# Editing a nanobody against a nuclear transport factor 2 family protein

The target is a nuclear transport factor 2 family protein from Mesorhizobium.

Target sequence: MENLQRKLHMTPQECSRIVKLLEAARINDWDRFKALSDGDFANDQSMREQFDGSRLIIDYDRINLEQQFGFGVNSDGFRLITGRLVPRDDQRQHVILTIYSKNLNDGTFISVWTFHEDLDVSSI

Starting nanobody, numbered sequentially along the chain: EVQLVESGGGLVQAGGSLRLSCAASGSIGGIYLAGWYRQAPGKQRVVVASISSSGFKNYSNSVKGRFTISRDNAKNTVYLQMNSLKPEDTAVYYCWLFDYGYLLYWGQGTQVTVSS

Predicted structure:
Amino acid sequence: MENLQRKLHMTPQECSRIVKLLEAARINDWDRFKALSDGDFANDQSMREQFDGSRLIIDYDRINLEQQFGFGVNSDGFRLITGRLVPRDDQRQHVILTIYSKNLNDGTFISVWTFHEDLDVSSI
Amino acid sequence: EVQLVESGGGLVQAGGSLRLSCAASGSIGGIYLAGWYRQAPGKQRVVVASISSSGFKNYSNSVKGRFTISRDNAKNTVYLQMNSLKPEDTAVYYCWLFDYGYLLYWGQGTQVTVSS
């Protein structure tokens, strides 16, 4: 099957959920952040640590889903979405948000897989 | 079209080890983010491990301390070393990879079966 990711955009539901996840991070609302993931975190303690660190890095005024996110669709029709969010301070630091998304009959199942920093040290 | 080719799955007794490999069949834009997820029958897909371009590694709680993700950028290959395997690790394991152009590549899945 040809790679469909070049023909598709993120859905309104995916975009809306990402915006809500990032707003929960912006205001330090862990309970809301967790509730916005339809699937359980693979490691709740690790995700809490990722949330606590990553939320402090992101420049929330420069979020741009179209420029910062990409995705692919596998042969089973589910989607893996990743975003590289720009930092407020150290421009080598980014935050990686990775989301699994699957369309259902009456909505979209969205699960947060990663939300951690990524320090670019290759340019040093 | 570039494909990810998975290898290393199979049948193993509890306590044993397997090493999964996942290699790109052609040219890609480098490894930006890569990982493994698994799916057991009747269950949702969950991340097992991921590794970023800076080497940040993430593991699910169920595999932390037992599994190790790594990569070889020169070979465009991602590995999953699975030690101390348990029957609960039985699943199809899928490799995935984002390159720096945000193109996603998938593996076809490899079955891992851990007998008690």

All structures and binding outcomes here come from computational prediction, not laboratory measurement.

## Variant 1

Problem: Evaluate how Y to R at position 32, in the binder's CDR1, affects the starting design.

Solution: It probably underperforms the start. Y32 rests against target R84 and I96, whereas the variant has no reliable pose. A positive charge beside R84 may be unwelcome.

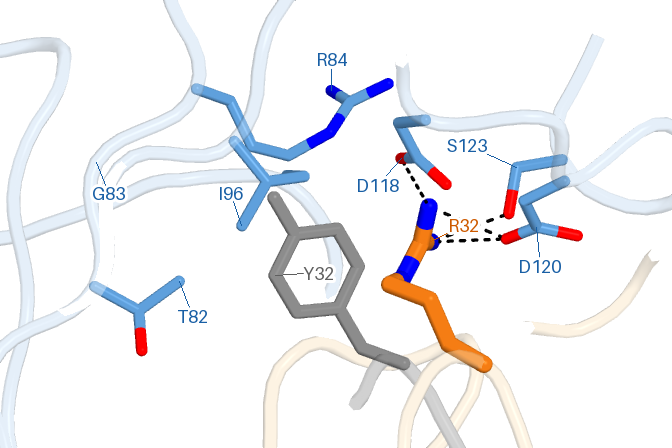
Y to R at position 32, with the old side chain gray, the new one orange and target residues, including R84, I96 and D118, blue. The close-ups each come from a single predicted structure, whose polar contacts are dashed; some don't hold up in repeat predictions, and the text doesn't count them.

## Variant 2

Problem: Gain, loss or no change from Y to P at position 32 with N to E at position 58, in CDR2?

Solution: A large predicted loss. Originally Y32 touches target R84 and I96, and N58 hydrogen-bonds to target S46 and Q50; the variant cannot be placed with confidence. Proline constrains the backbone and glutamate adds charge, but their effects cannot be separated.

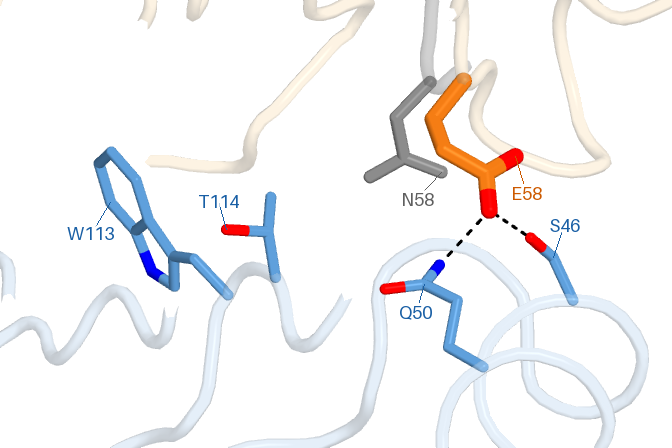
N to E at position 58, with target S46, Q50, W113 and T114.

## Variant 3

Problem: Would Y to D at position 32 likely compromise the binder's hold?

Solution: Yes, likely severely. No dependable pose emerges. Although aspartate could in principle pair with target R84, it is probably too short and polar to replace the ring against target I96.

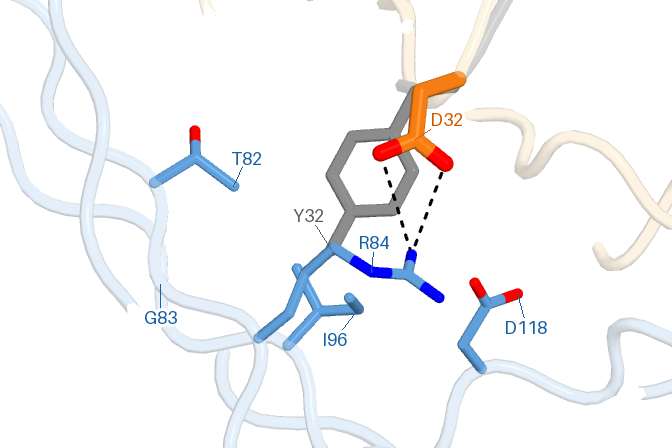
Y to D at position 32, with target R84, I96 and D118.

## Variant 4

Problem: Would F to L at position 98, in CDR3, make a stronger or weaker candidate?

Solution: Much weaker, the prediction suggests. F98 lies against target F71, L80, I81 and T82, while the leucine variant's placement is uncertain. This stretch of strands may need a broad, flat ring.

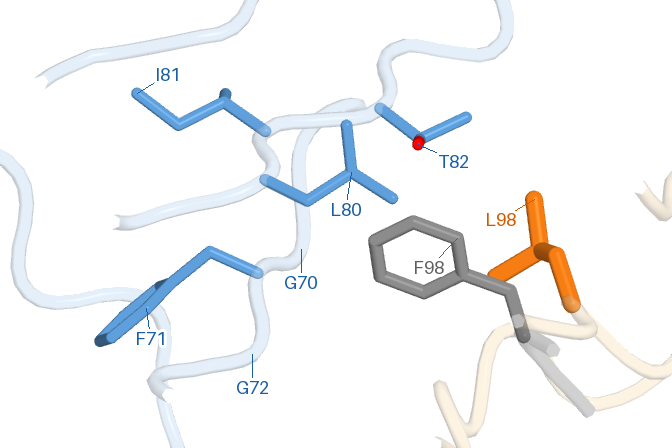
F to L at position 98, with target F71, L80, I81 and T82.

## Variant 5

Problem: Evaluate W to N at position 96, at the base of CDR3.

Solution: It probably falls far below the starting design. W96 covers target L80 and W113, and without it no convincing pose appears. Small, polar asparagine presumably leaves this hydrophobic patch unfilled.

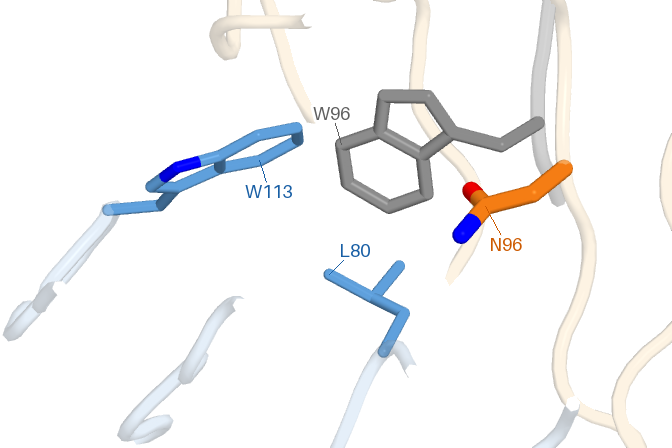
W to N at position 96, with target L80 and W113.

## Variant 6

Problem: Gain, loss or no change from L to I at position 33, in CDR1, with L to Y at position 104, in CDR3?

Solution: A predicted gain, and both edits enter the current lead. I33 keeps leucine's contact with target I96 but drops T98. Y104 gives up a backbone hydrogen bond to target Q5, retains G72 and L80, and adds N74. A ring may lie well over the exposed backbone at glycine, though neither edit can be credited alone.

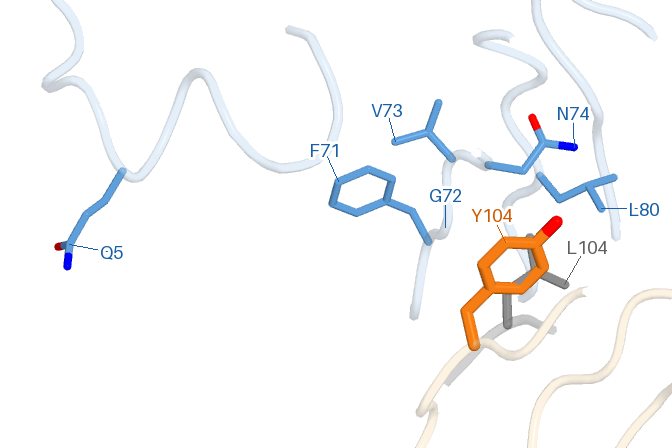
L to Y at position 104, with target Q5, G72, N74 and L80.

## Variant 7

Problem: Would N to Q at position 58 likely compromise the hold?

Solution: Unlikely; the hold would probably tighten, and Q58 joins the current lead. Both amides hydrogen-bond to the backbone of target W113, but the longer glutamine also packs against that residue, which may explain the gain. Elsewhere, binder Y32 gains hydrogen bonds to target R84 and D118, while binder F56 leaves target Q50.

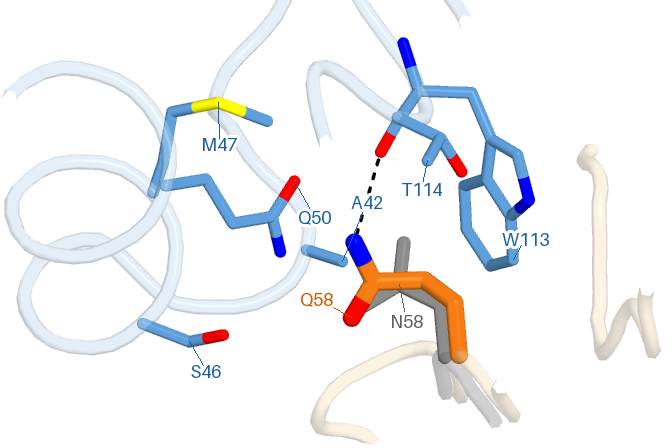
N to Q at position 58, with target S46, Q50, W113 and T114.

## Variant 8

Problem: Would Y to E at position 104 make a stronger or weaker candidate?

Solution: Much weaker, by prediction. In the current lead, Y104 covers target F71, G72 and L80 and hydrogen-bonds to T82. The glutamate variant has no trustworthy pose, plausibly because it brings a charge to a largely nonpolar surface.

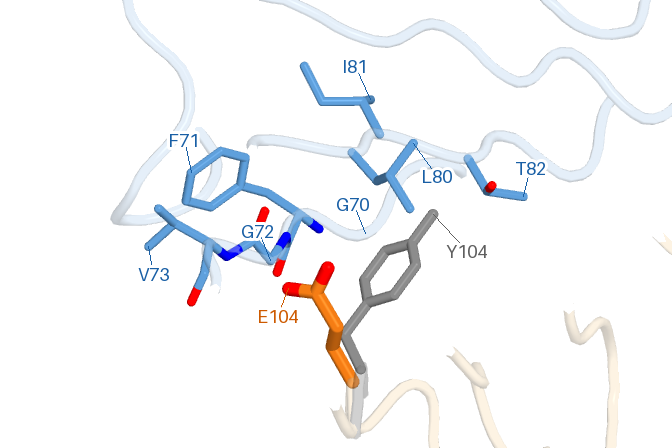
Y to E at position 104, laid onto the earlier design's pose, with target F71, G72, L80 and T82.

## Variant 9

Problem: Evaluate Y to S at position 100 with Y to A at position 104, both in CDR3.

Solution: The pair probably underperforms the current lead. S100 loses tyrosine's contact with target R84. A104 only grazes target Q5, F71 and G72, with no bond to T82. Binder Y32 also shifts, losing its hydrogen bonds to target R84 and D118. Either missing ring could be responsible.

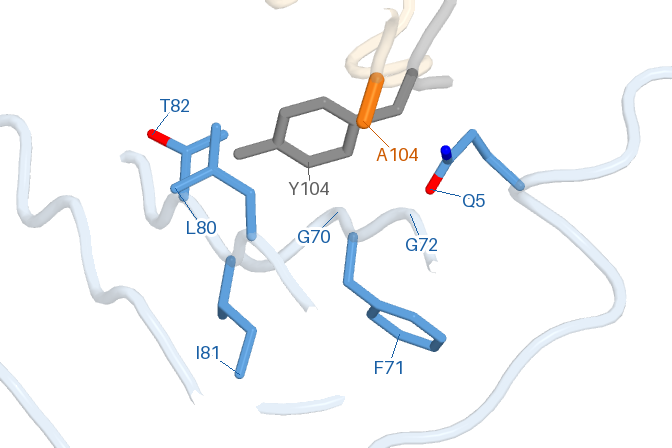
Y to A at position 104, with target Q5, F71, G72 and T82.

## Variant 10

Problem: Gain, loss or no change from Y to D at position 32, now in the current lead?

Solution: A large predicted loss again. Here Y32 touches target I96 and hydrogen-bonds to R84 and D118, whereas the variant's pose is unresolved. Aspartate removes nonpolar surface and may also repel D118.

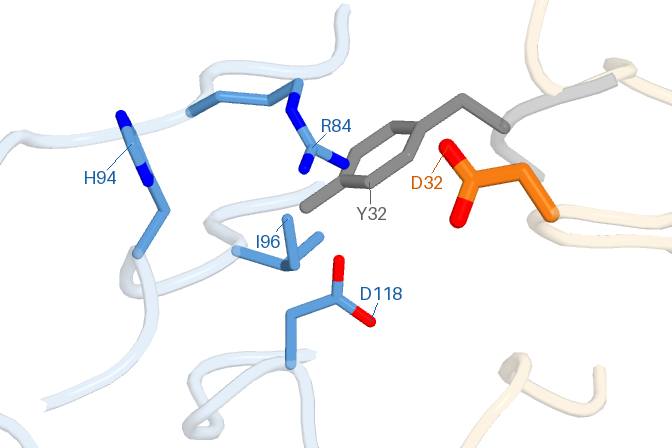
Y to D at position 32, with target R84, H94, I96 and D118.

## Variant 11

Problem: Would S to H at position 54 with Q to S at position 58, both in CDR2, likely compromise the hold?

Solution: Yes, it likely would. H54 still hydrogen-bonds to target D118 and reaches Q93, but loses serine's bonds to the backbone from D118 to D120. S58 forfeits the grip on target W113 and merely brushes S46 and Q50. Serine may be too short there, though the pairing leaves this open.

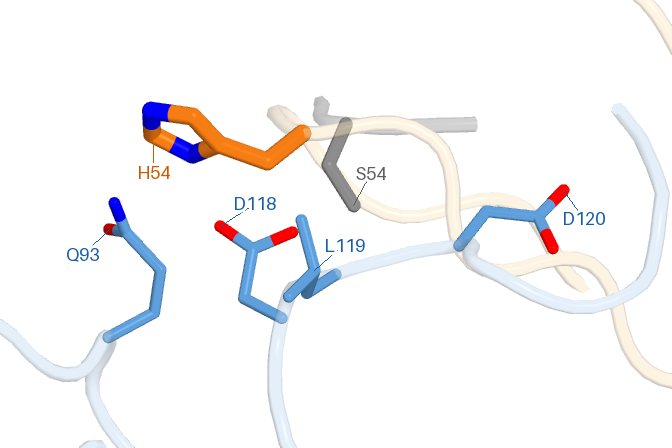
S to H at position 54, with target Q93, D118, L119 and D120.

## Variant 12

Problem: Would Y to I at position 104 make a stronger or weaker candidate?

Solution: Far weaker, it seems from the model, which finds no credible pose. Isoleucine offers neither a flat face for target F71, G72 and L80 nor a hydroxyl for T82. Since the alanine-containing variant suffers less, the branched shape may also fit poorly.

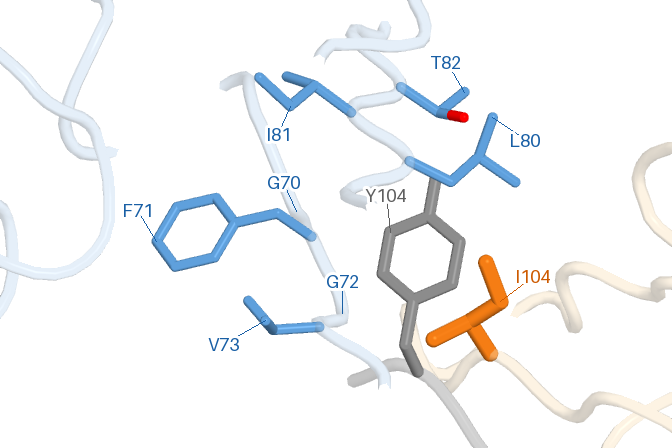
Y to I at position 104, with target F71, G72, L80 and T82.

## Variant 13

Problem: Evaluate S to D at position 52 with Q to L at position 58, both in CDR2.

Solution: The pair probably does far worse than the current lead. S52 hydrogen-bonds to target D118, and Q58 to the backbone of target W113; the variant has no settled placement. Aspartate could repel D118, and leucine's side chain cannot hydrogen-bond, so either may be at fault.

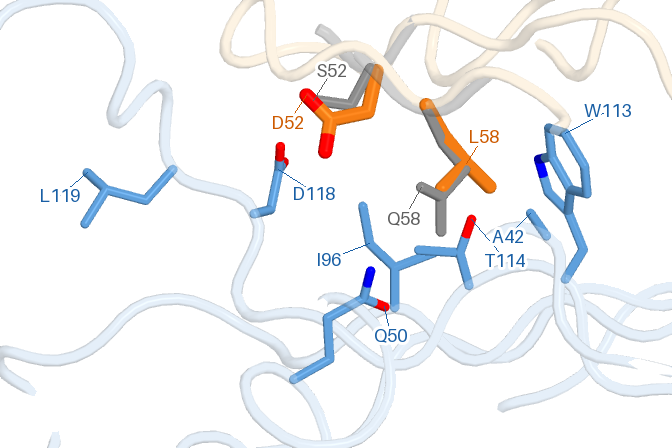
S to D at position 52 and Q to L at position 58, laid onto the earlier design's pose, with target W113 and D118.

## Variant 14

Problem: Gain, loss or no change from Y to I at position 32?

Solution: A predicted gain, so I32 is carried into the current lead. It keeps the packing on target R84 and I96 without tyrosine's hydrogen bonds, suggesting that nonpolar fit matters more here. Binder I33 moves from target I96 to T82, binder F56 and Y104 pick up target Q50 and I81 respectively, and binder S54 lets go of target L119.

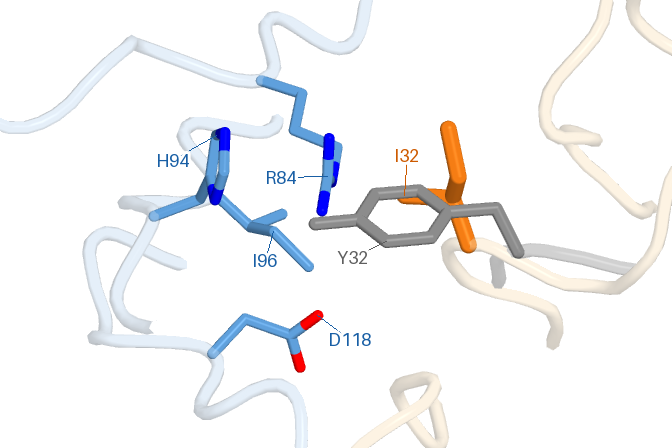
Y to I at position 32, with target R84, H94, I96 and D118.

## Variant 15

Problem: Would Y to D at position 59, in CDR2, likely compromise the hold?

Solution: Yes, likely severely. Y59 only skims target A42 and W113, and D59 only skims target N43, so direct contacts do not explain the drop. Binder I32, I33 and Y37 lose interactions with target I96, T82 and D76 respectively, hinting that the tyrosine supports the binder's shape.

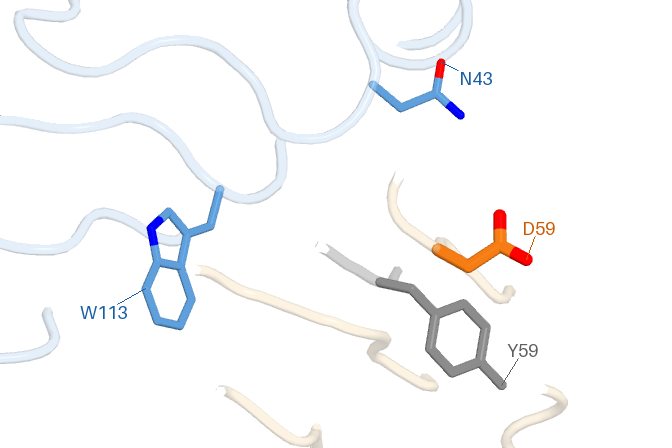
Y to D at position 59, with target N43 and W113.

## Variant 16

Problem: Would F to L at position 98 make the current lead a stronger or weaker candidate?

Solution: Much weaker in prediction, as before. Both side chains touch target G70 and T82, so the local contacts do not account for it. Binder I32 loses target I96 and binder Y37 loses target D76, so the ring may help seat the whole binding face.

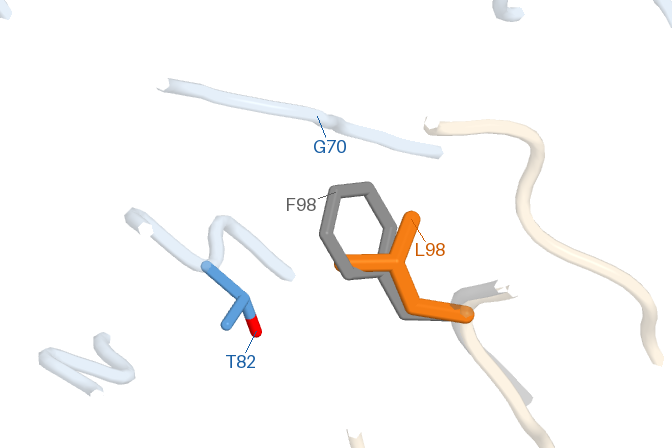
F to L at position 98, with target G70 and T82.

## Variant 17

Problem: Evaluate S to H at position 53, in CDR2.

Solution: It probably matches the current lead, which is retained. Serine's hydrogen bond to target D118 gives way to a faint touch. Binder S54 gains a bond to the D118 backbone and binder F56 reaches target V121, perhaps compensating.

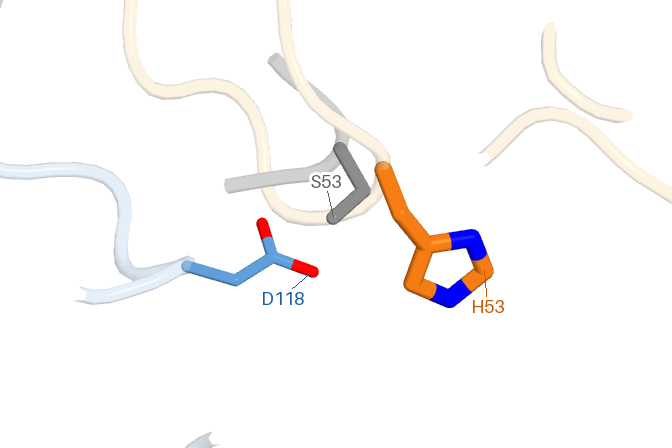
S to H at position 53, with target D118.

## Variant 18

Problem: Gain, loss or no change from Y to A at position 100?

Solution: No appreciable change is predicted, and the current lead stays. Y100 leans on target R84, while alanine makes no lasting contact. That interaction appears dispensable, pointing to position 104 as the likelier cause of the loss in variant 9.

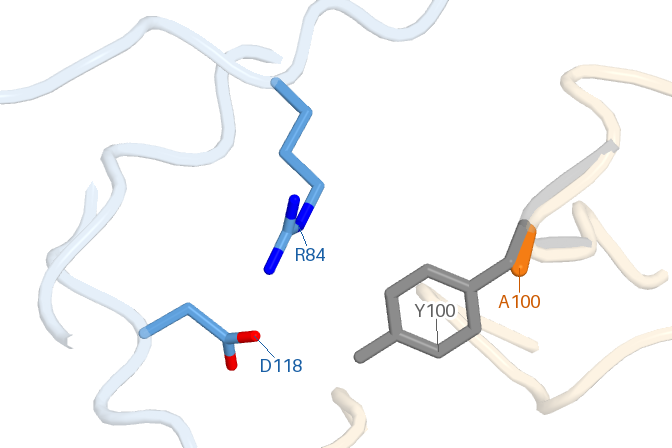
Y to A at position 100, with target R84 and D118.

## Variant 19

Problem: Would S to H at position 54, on its own, likely compromise the hold?

Solution: Unlikely; the hold probably stays about the same, and the edit is not kept. H54 preserves serine's hydrogen bonds to target D118 and adds contact with Q93 and a backbone bond to D120, while binder I32 loses target I96. This tolerance suggests that position 58 drives the loss in variant 11, although the leads differ.

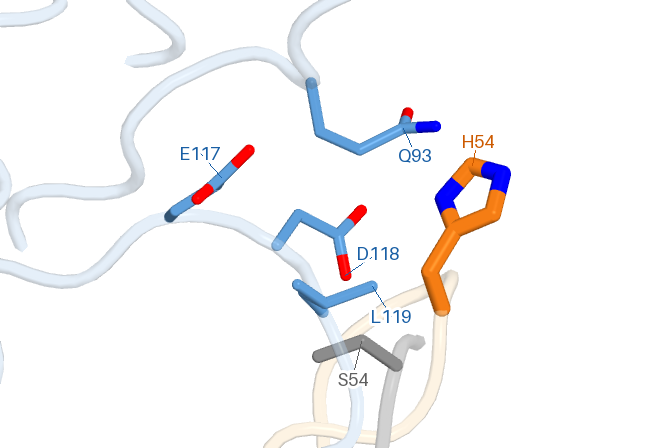
S to H at position 54, with target Q93, D118 and L119.

## What the target wants

The best design overall is variant 14, carrying I32, I33, Q58 and Y104. It has a confidently modelled interface and is predicted to bind far better than the start.

Final sequence: EVQLVESGGGLVQAGGSLRLSCAASGSIGGIIIAGWYRQAPGKQRVVVASISSSGFKQYSNSVKGRFTISRDNAKNTVYLQMNSLKPEDTAVYYCWLFDYGYLYYWGQGTQVTVSS

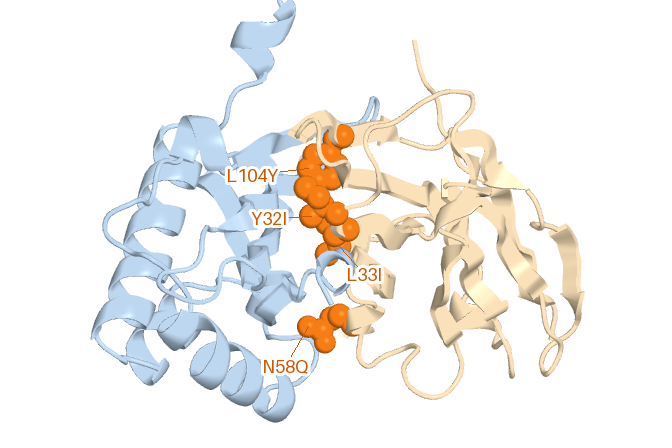
The whole final complex, with the target pale blue, the binder pale orange and side chains that differ from the start as orange spheres.

The predictions favor aromatic side chains over the target's strands: binder W96 on L80, F98 on G70 and T82, and Y104 across G70 to G72 and L80 to T82, with a hydrogen bond to T82. Binder framework residues Y37, R45, V47 and W106, never varied, extend this face around target F78, with R45 forming a salt bridge to target D76.

At the edges, the predictions favor nonpolar isoleucine at binder position 32, against target R84 and I96, and glutamine at 58, which combines packing with a hydrogen bond to the backbone of target W113. Binder serines 52 to 54 hydrogen-bond to target D118, though 53 or 54 can take histidine. Binder position 100 can do without its ring.

The predictions disfavor charge at binder positions 32 and 104, aspartate in place of Y59, and non-aromatic replacements at 96, 98 and 104, even hydrophobic ones at the last two. Proline at 32, aspartate at 52, and glutamate, serine or leucine at 58 appear only in unfavorable pairs, so the case against each is less certain.